Nanobody mutations against a SnoaL-like domain

Target, a SnoaL-like domain from Candidatus Nitrosocosmicus franklandus: MARDYLSDNFSYVSPVNSFDNPESYLKYFERQYQIRGLTKLDFKKVFTEEKDVCILQEYDSQIMCFWIKVDDNEKINSIRAILDPRPFMQPK

Starting nanobody: QVQLVESGGGLVQPRGSLRLSCAASGFTSRILGMSWYRQAPGKEREMVSTIGFVLFGINYSDSVKGRFTISRDNAKNTVYLHMNSLKPEDTAVYYCNALTIRGYPWGQGTQVTVSS

Co-folded model of the target and the binder:
């Protein structure tokens, strides 16, 4: 279950959304999981060092970065998404 | 150490179907998601589909959207690629990989050949 991946003190931060507990994040993730139609996701680089995982991926012609920190029990304690939110907020 | 084994490749006629499997074993770290990539001769490896277990959701490349479905066996670290309406352009070696907290391992690949 996805909850087993997250520490009790888990947080998620992005320029679009933030969540300060695992339950609210999982509710958001479950909606995204059921919504199909994200454009091409291609993991360009994955870096791991000690308790940090950094993922660079291309999404809709921009590079996004996800910085994941784990705790001593290999549970995710935080995710920080670094991206330009403007393409997601522009009316067309 | 996570080891990935792909299976289910083979020769199939156009408009046919195949199911690929990727089984992860040898756990020492958590798997955050799994992906399928493919590489045709003389071409760069390209993403086909990704399924995130806690991040990213389900994603498909435009070339397979509507024809391929990725799924996960909740009881195991196994993902499937259900391939329908296959075309000669889908001919490639299909690779599974896993996003883990300690690395980004790849499987050995399984050949899919669509011919007529």
């Amino acid at each position: 279950m996805a909850r087993d991946y997250l520490s009790d003190n888990f947080s998620y931060v992005s320029p679009v959304n933030s969540f300060d507990n695992p339950e609210s994040y999982l509710k958001y993730f479950e909606r995204q999981y059921q919504i199909r139609g994200l454009t091409k996701l291609d993991f360009k680089k994955v870096f791991t060092e000690e308790k940090d995982v950094c993922i660079l991926q291309e999404y809709d012609s921009q590079i996004m970065c996800f910085w994941i920190k784990v705790d001593d029990n290999e549970k995710i304690n935080s995710i920080r998404a670094i991206l330009d939110p403007r393409p997601f907020m522009q009316p067309k | 150490q996570v080891q990935l084994v792909e299976s289910g490749g083979g020769l199939v006629q156009p408009r046919g179907s195949l199911r690929l499997s990727c089984a992860a074993s040898g756990f020492t770290s958590r798997i955050l998601g799994m992906s399928w990539y493919r590489q045709a001769p003389g071409k760069e490896r390209e993403m086909v589909s990704t399924i995130g277990f806690v991040l990213f959701g389900i994603n498909y490349s435009d070339s397979v959207k509507g024809r391929f479905t990725i799924s996960r066996d909740n009881a195991k670290n196994t993902v499937y690629l259900h391939m329908n309406s296959l075309k000669p352009e889908d001919t490639a070696v299909y690779y599974c990989n896993a996003l883990t907290i300690r690395g980004y391992p790849w499987g050995q690949g399984t050949q899919v050949t669509v011919s007529s």

The site combined a helical side (target Y5, L6, Y25, Y33) with a strand surface (L41, F43, V46, I55), bordered by the acidic D42 and E74. The nanobody reached it with all three CDRs and part of its framework. Positions are numbered sequentially, not by an antibody scheme. Every structure and binding effect here came from computation, not measurement. Mutations are always the binder's, and each mutant was compared with the template, the best design up to that point.

1. G to F at position 57 (CDR2) was paired with Y to W at 104 (CDR3). The glycine had grazed target F29 and Y33, and the tyrosine had rested on target F43 and V46. The predicted outcome for binding was a decline. The phenylalanine reached target L41, but the tryptophan held only V46 and the binder shifted, probably at the expense of its hold on F43.

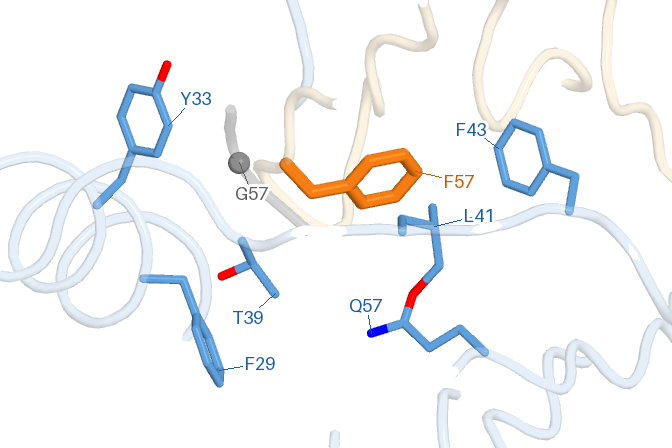
G to F at 57 near target F29, Y33 and L41, with the old side chain gray, the new one orange and target residues blue. The close-ups each come from a single predicted structure, whose polar contacts are dashed; the discussion ignores those that don't recur across predictions.

2. The mutations were S to D at 35, L to N at 55 and R to L at 102. The old residues had, respectively, brushed target F43, contacted F66, I68 and I79, and formed a salt bridge with E74. The set compromised predicted affinity. The aspartate paired with target K44 and the asparagine hydrogen-bonded to Y25, but these gains apparently could not repay the lost hydrophobic contacts and E74 bridge.

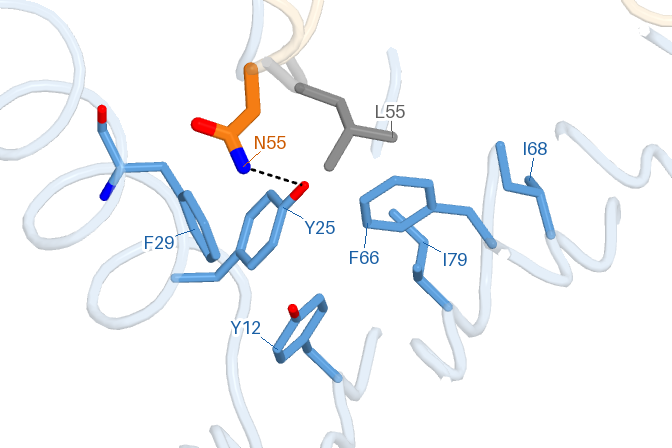
L to N at 55, near target Y25, F66, I68 and I79.

3. V to F at 54 (CDR2) came with Y to W at 104. The valine had touched target Y5 and L6, its backbone bonding to Y25, while the tyrosine lay on F43 and V46. Predicted affinity exceeded the template's, and this mutant became the template. Binder F54 nestled among target A2, Y5, L6, Y25 and I76, and binder W104 spread from F43 through V46. Both larger rings plausibly buried more surface, though their contributions could not be separated.

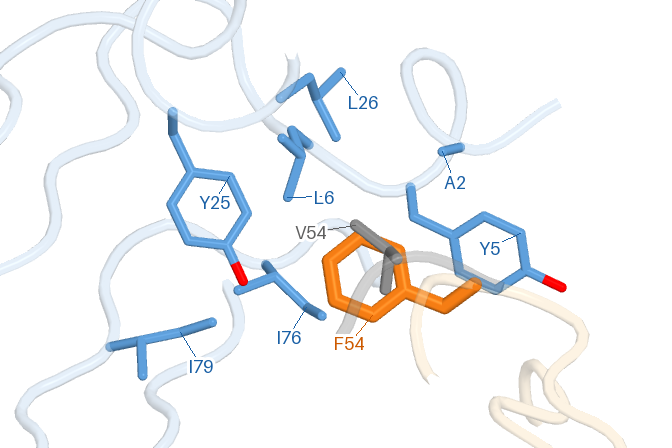
V to F at 54, among target A2, Y5, L6, Y25 and I76.

4. F to Y at 54 and L to N at 55 altered the ring in that helical pocket and a leucine now resting against target Y25. The modelled result for engagement was a loss. The tyrosine kept target Y5 and I76 but moved toward I68 and I79, and the asparagine made only glancing contact. Added polarity probably suited this greasy region poorly.

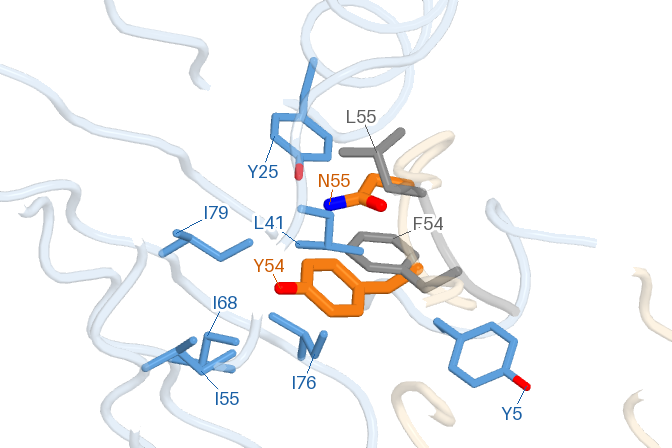
F to Y at 54 and L to N at 55, near target Y5, Y25, I68 and I79.

5. R to F at 30 (CDR1) accompanied F to K at 54. The arginine had bonded to the backbone of target D4 and leaned on Y5 and E74, while the phenylalanine filled the helical pocket. The mutant was predicted to underperform the template by a wide margin. No reliable complex emerged, so burial of a charge and loss of the arginine's bond were only possible causes.

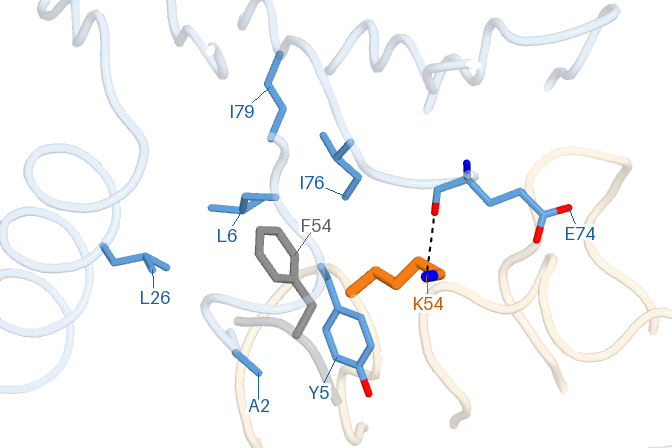
F to K at 54, near target A2, Y5, L6 and I76.

6. F to Y at 54 was combined with R to S at 102, replacing the pocket ring and an arginine whose backbone bonded to target T48. Predicted binding declined sharply, and the binder could not be placed with confidence. As in mutant 4, the pocket may have disfavored a hydroxyl, but the serine could also have been responsible.

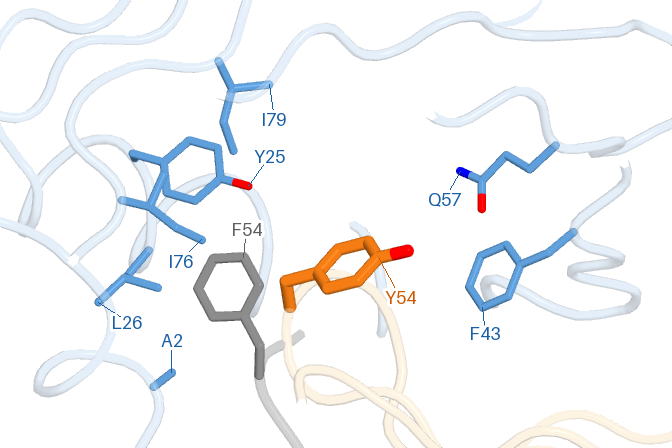
F to Y at 54, laid onto the template's pose, near target A2, Y25 and I76.

7. This mutant carried S to R at 29 and G to L at 33 in CDR1, plus L to I at 99 in CDR3. The serine had skimmed target E74, the glycine had no lasting contact, and the leucine lay on target F43, V46 and I55. The mutations boosted predicted affinity, and all entered the template. Binder R29 formed a salt bridge with E74, binder L33 met F43, and the isoleucine kept its predecessor's partners. Putting two underused positions to work was the likeliest explanation.

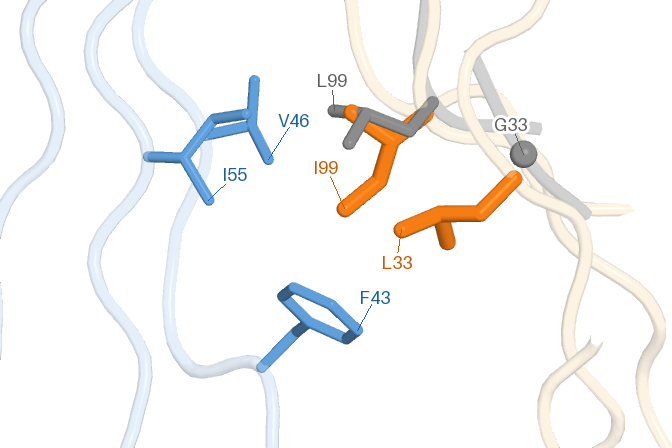
L to I at 99 and G to L at 33, beside target F43, V46 and I55.

8. The mutations were N to S at 59, I to L at 101 and G to P at 103. The old residues had contacted target L38, contacted V70, and grazed V46 and T48, respectively. Computed affinity trailed the template's badly. The binder moved: the serine reached target D42 and F43, and the leucine added E74, but CDR1 lost its salt bridge and hydrogen bond to E74. Proline, which restricts the backbone, may have distorted CDR3.

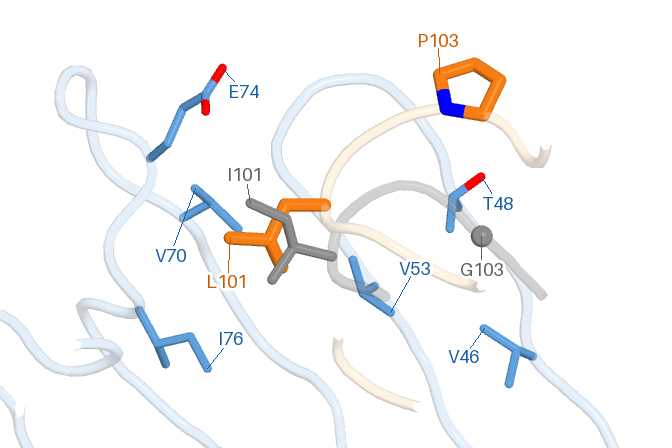
I to L at 101 and G to P at 103, near target V46, T48, V70 and E74.

9. F to E at 56 and W to T at 104 removed a ring barely reaching target Y33 and another covering F43 through V46. The expected effect on engagement was a loss. The glutamate found no firm partner, the threonine retained only V46, and binder R29 lost its bridge. Threonine was probably too small to cover the strand.

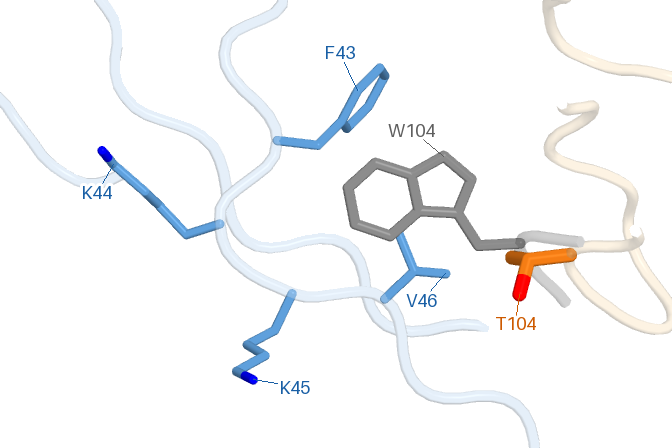
W to T at 104, beside target F43, K44, K45 and V46.

10. I to N at 31 came with F to L at 54. The isoleucine's backbone had bonded to target Y5, and the ring had contacted A2, Y5, L6 and Y25. The mutant underperformed the template in the prediction. The leucine kept most of those partners, but the asparagine lost the bond, and binder R30 and L32 released target D4 and Y5. A loosened CDR1 may have mattered as much as the smaller pocket residue.

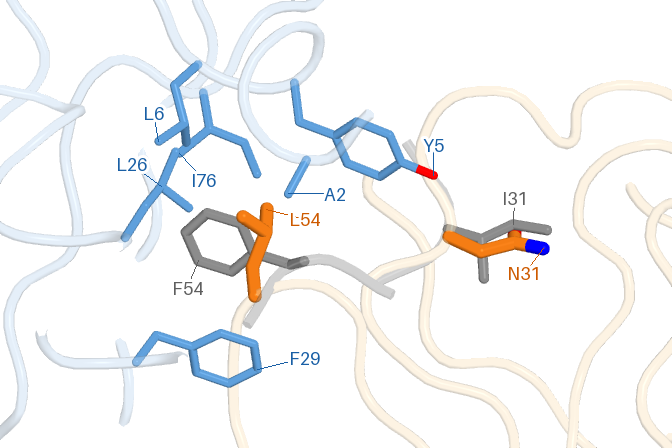
F to L at 54 and I to N at 31, with the old binder laid onto the new pose, near target A2, Y5 and L6.

11. The changes were L to I at 32, I to V at 58 and N to A at 59. The leucine had lain against target Y5, the isoleucine had brushed L38, and the asparagine had rested on L38. The modelled outcome was a decline in binding. All the replacements made only faint contact, suggesting that altered branching and shorter side chains left gaps.

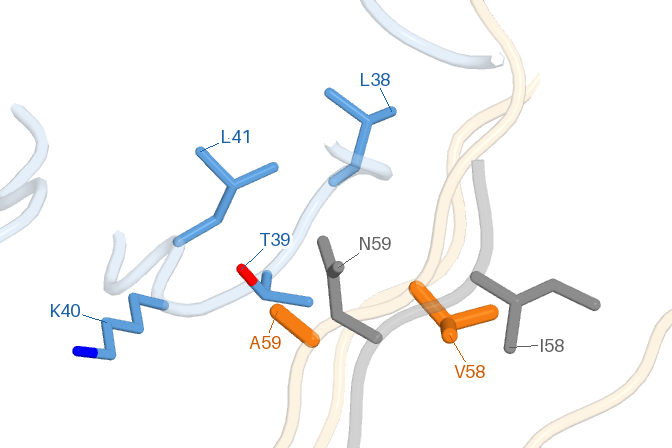
N to A at 59 and I to V at 58, near target L38, T39 and L41.

12. F to H at 27, I to V at 58 and I to V at 101 replaced residues that had leaned on target E74, brushed L38 and contacted V70, respectively. Together they reduced predicted affinity. The valines kept similar contacts, but the histidine disengaged and binder W104 lost target F43 and K44. Thinner packing at both places was a plausible cause.

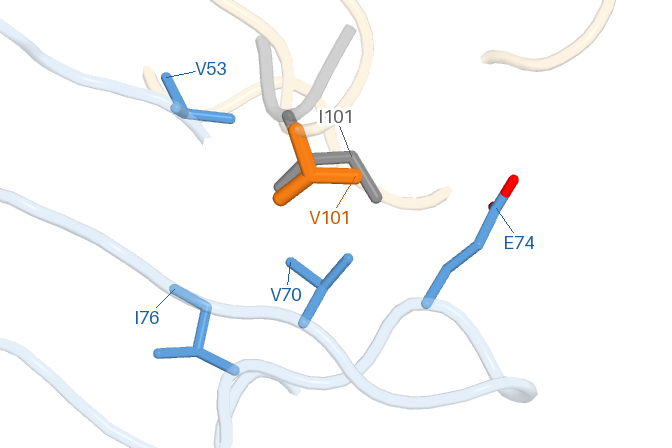
I to V at 101, near target V53, V70 and E74.

13. F to V at 54 and W to G at 104 removed the rings in the helical pocket and on the F43 strand. Predicted affinity fell below the template's. The valine still touched target Y5 and L6, but the glycine held nothing, and the binder shifted and lost its R29 bridge. The result was consistent with the rings acting as anchors.

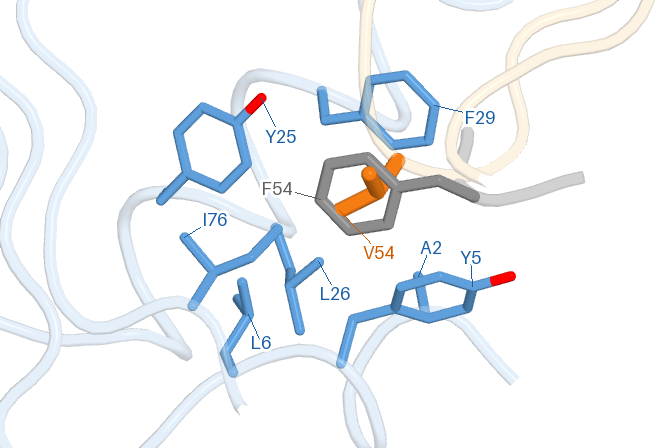
F to V at 54, among target A2, Y5, L6 and Y25.

14. The mutations were L to Y at 33, F to V at 53 and F to V at 54. The old residues had contacted target F43, skimmed Y5 and filled the helical pocket, respectively. The computed effect on engagement was a loss. The tyrosine added contact with target I55 and a hydrogen bond to Q57, and both valines touched Y5. However, the binder moved and target A2 and L6 lost their cover, which may have outweighed the gains.

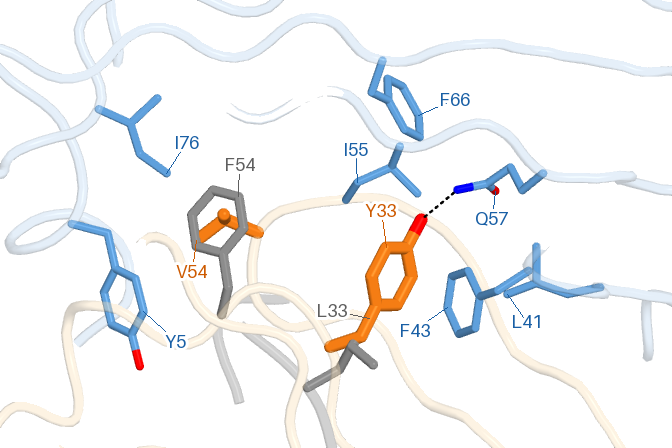
F to V at 54 and L to Y at 33, near target Y5, F43, I55 and Q57.

15. I to L at 58 and I to V at 101 changed side chains that grazed target L38 and rested on V70. This mutant was predicted to underperform the template. Both positions kept their partners, so the contacts did not explain the result.

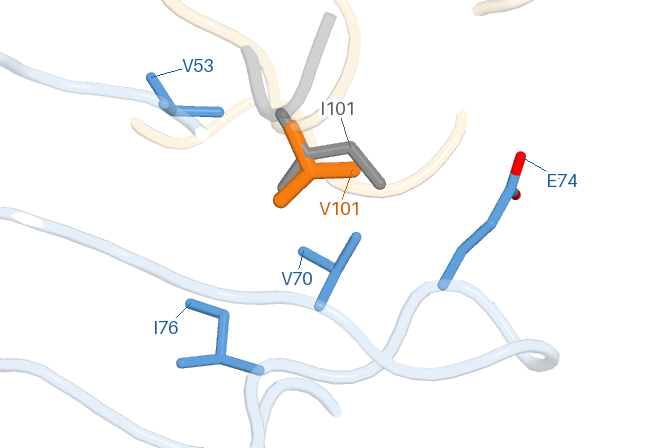
I to V at 101, beside target V70 and I76.

16. G to F at 57 was paired with R to Y at 102. The glycine had brushed target L38, while the arginine bridged to E74 and bonded through its backbone to T48. Predicted binding improved, and the mutant became the template. Binder F57 contacted target Y33 and L41, binder Y102 hydrogen-bonded to E74 and kept the T48 bond, and framework Y37 regained a bond to target D42. The added aromatic packing probably helped. Both mutations of mutant 1 were now in the template, suggesting that their value depended on the surrounding residues.

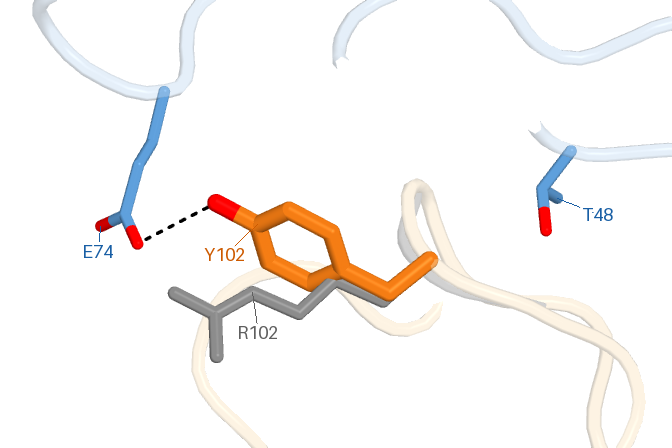
R to Y at 102, beside target T48 and E74.

17. This mutant combined S to D at 35, I to Y at 99 and I to E at 101. The serine had grazed target F43, while the isoleucines lay on F43, V46 and I55 and on V70 and E74. The set severely compromised predicted affinity and gave no trustworthy structure. Crowding at 99, or a new acid beside target E74, could have contributed.

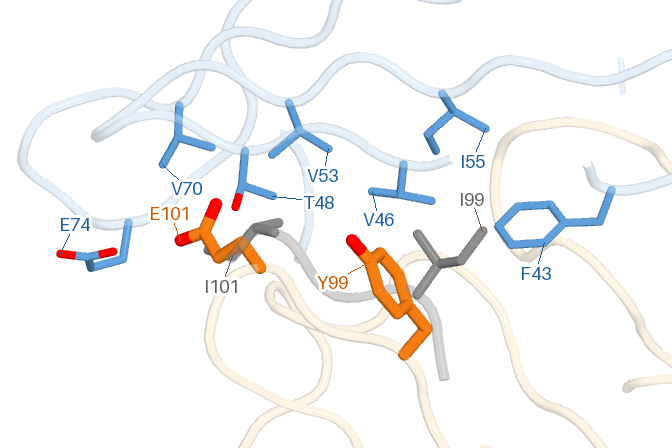
I to Y at 99 and I to E at 101, near target F43, V46, I55, V70 and E74.

18. L to A at 33, Y to R at 102 and G to S at 103 replaced residues that had contacted target F43, bonded to T48 and E74, and skimmed V46 and T48, respectively. Modelled affinity trailed the template's. The arginine restored its salt bridge and the serine stayed peripheral, but the alanine scarcely reached F43, and binder W104 lost F43 and K44. Poorer strand coverage seemed the likely cost.

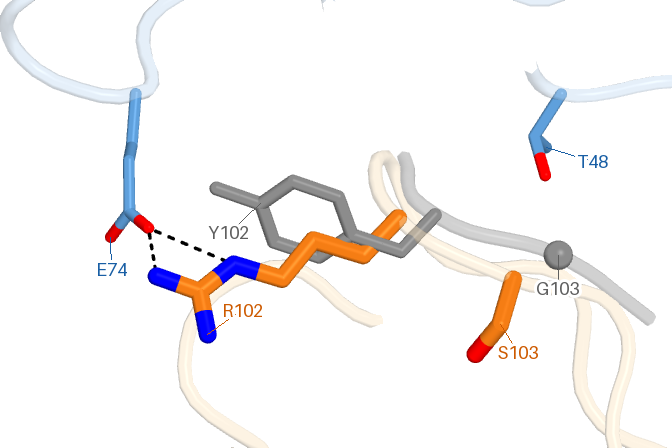
Y to R at 102 and G to S at 103, near target T48 and E74.

19. The mutations were R to L at 30, I to L at 99 and W to R at 104. The arginine had bonded to the backbones of target D4 and E74, and the other two had covered F43 and its neighbors. The predicted result was a large loss of engagement. The binder shifted, the leucine at 30 merely leaned on E74, and neither 99 nor 104 held F43 firmly. CDR1 also lost contacts with target Y5, so both sides of the site appeared to loosen.

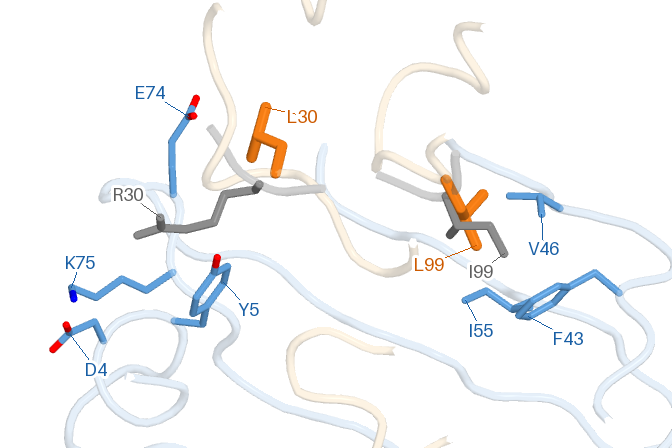
R to L at 30 and I to L at 99, near target D4, Y5, F43 and E74.

The best design was mutant 16, which carried the mutations of mutants 3 and 7 along with its own. It was predicted to bind far better than the starting nanobody, with a confidently modelled interface.

Final sequence: QVQLVESGGGLVQPRGSLRLSCAASGFTRRILLMSWYRQAPGKEREMVSTIGFFLFFINYSDSVKGRFTISRDNAKNTVYLHMNSLKPEDTAVYYCNAITIYGWPWGQGTQVTVSS

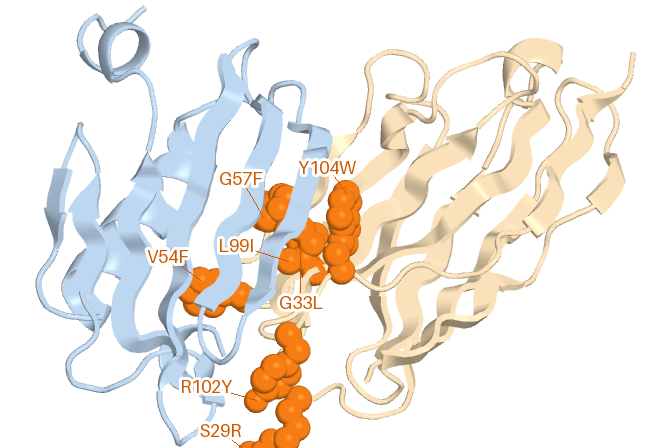
The final complex, with the target pale blue, the binder pale orange and side chains that differ from the start as orange spheres.

Because mutations always came in groups, the preferences of single positions remained inferences. The predictions favored broad hydrophobic coverage on both sides of the site. On the helical side, that meant phenylalanine at binder 54 among target A2, Y5, L6 and Y25, supported by leucines at 32 and 55, with phenylalanine at 57 against target Y33 and L41. On the strands, it meant leucine at 33, isoleucine at 99 and tryptophan at 104 around target F43, with isoleucine at 101 on target V70.

At the rim, the predictions favored hydrogen-bond donors: arginine at binder 29 and tyrosine at 102 for target E74, and arginine at 30 for the nearby backbone. They disfavored mutants that made 54 smaller or more polar, put asparagine at 55, stripped the ring from 104, replaced the arginine at 30, introduced acids at 35 or 101, or gave up glycine at 103. New polar bonds did not appear to compensate for lost packing on target F43 or in the helical pocket.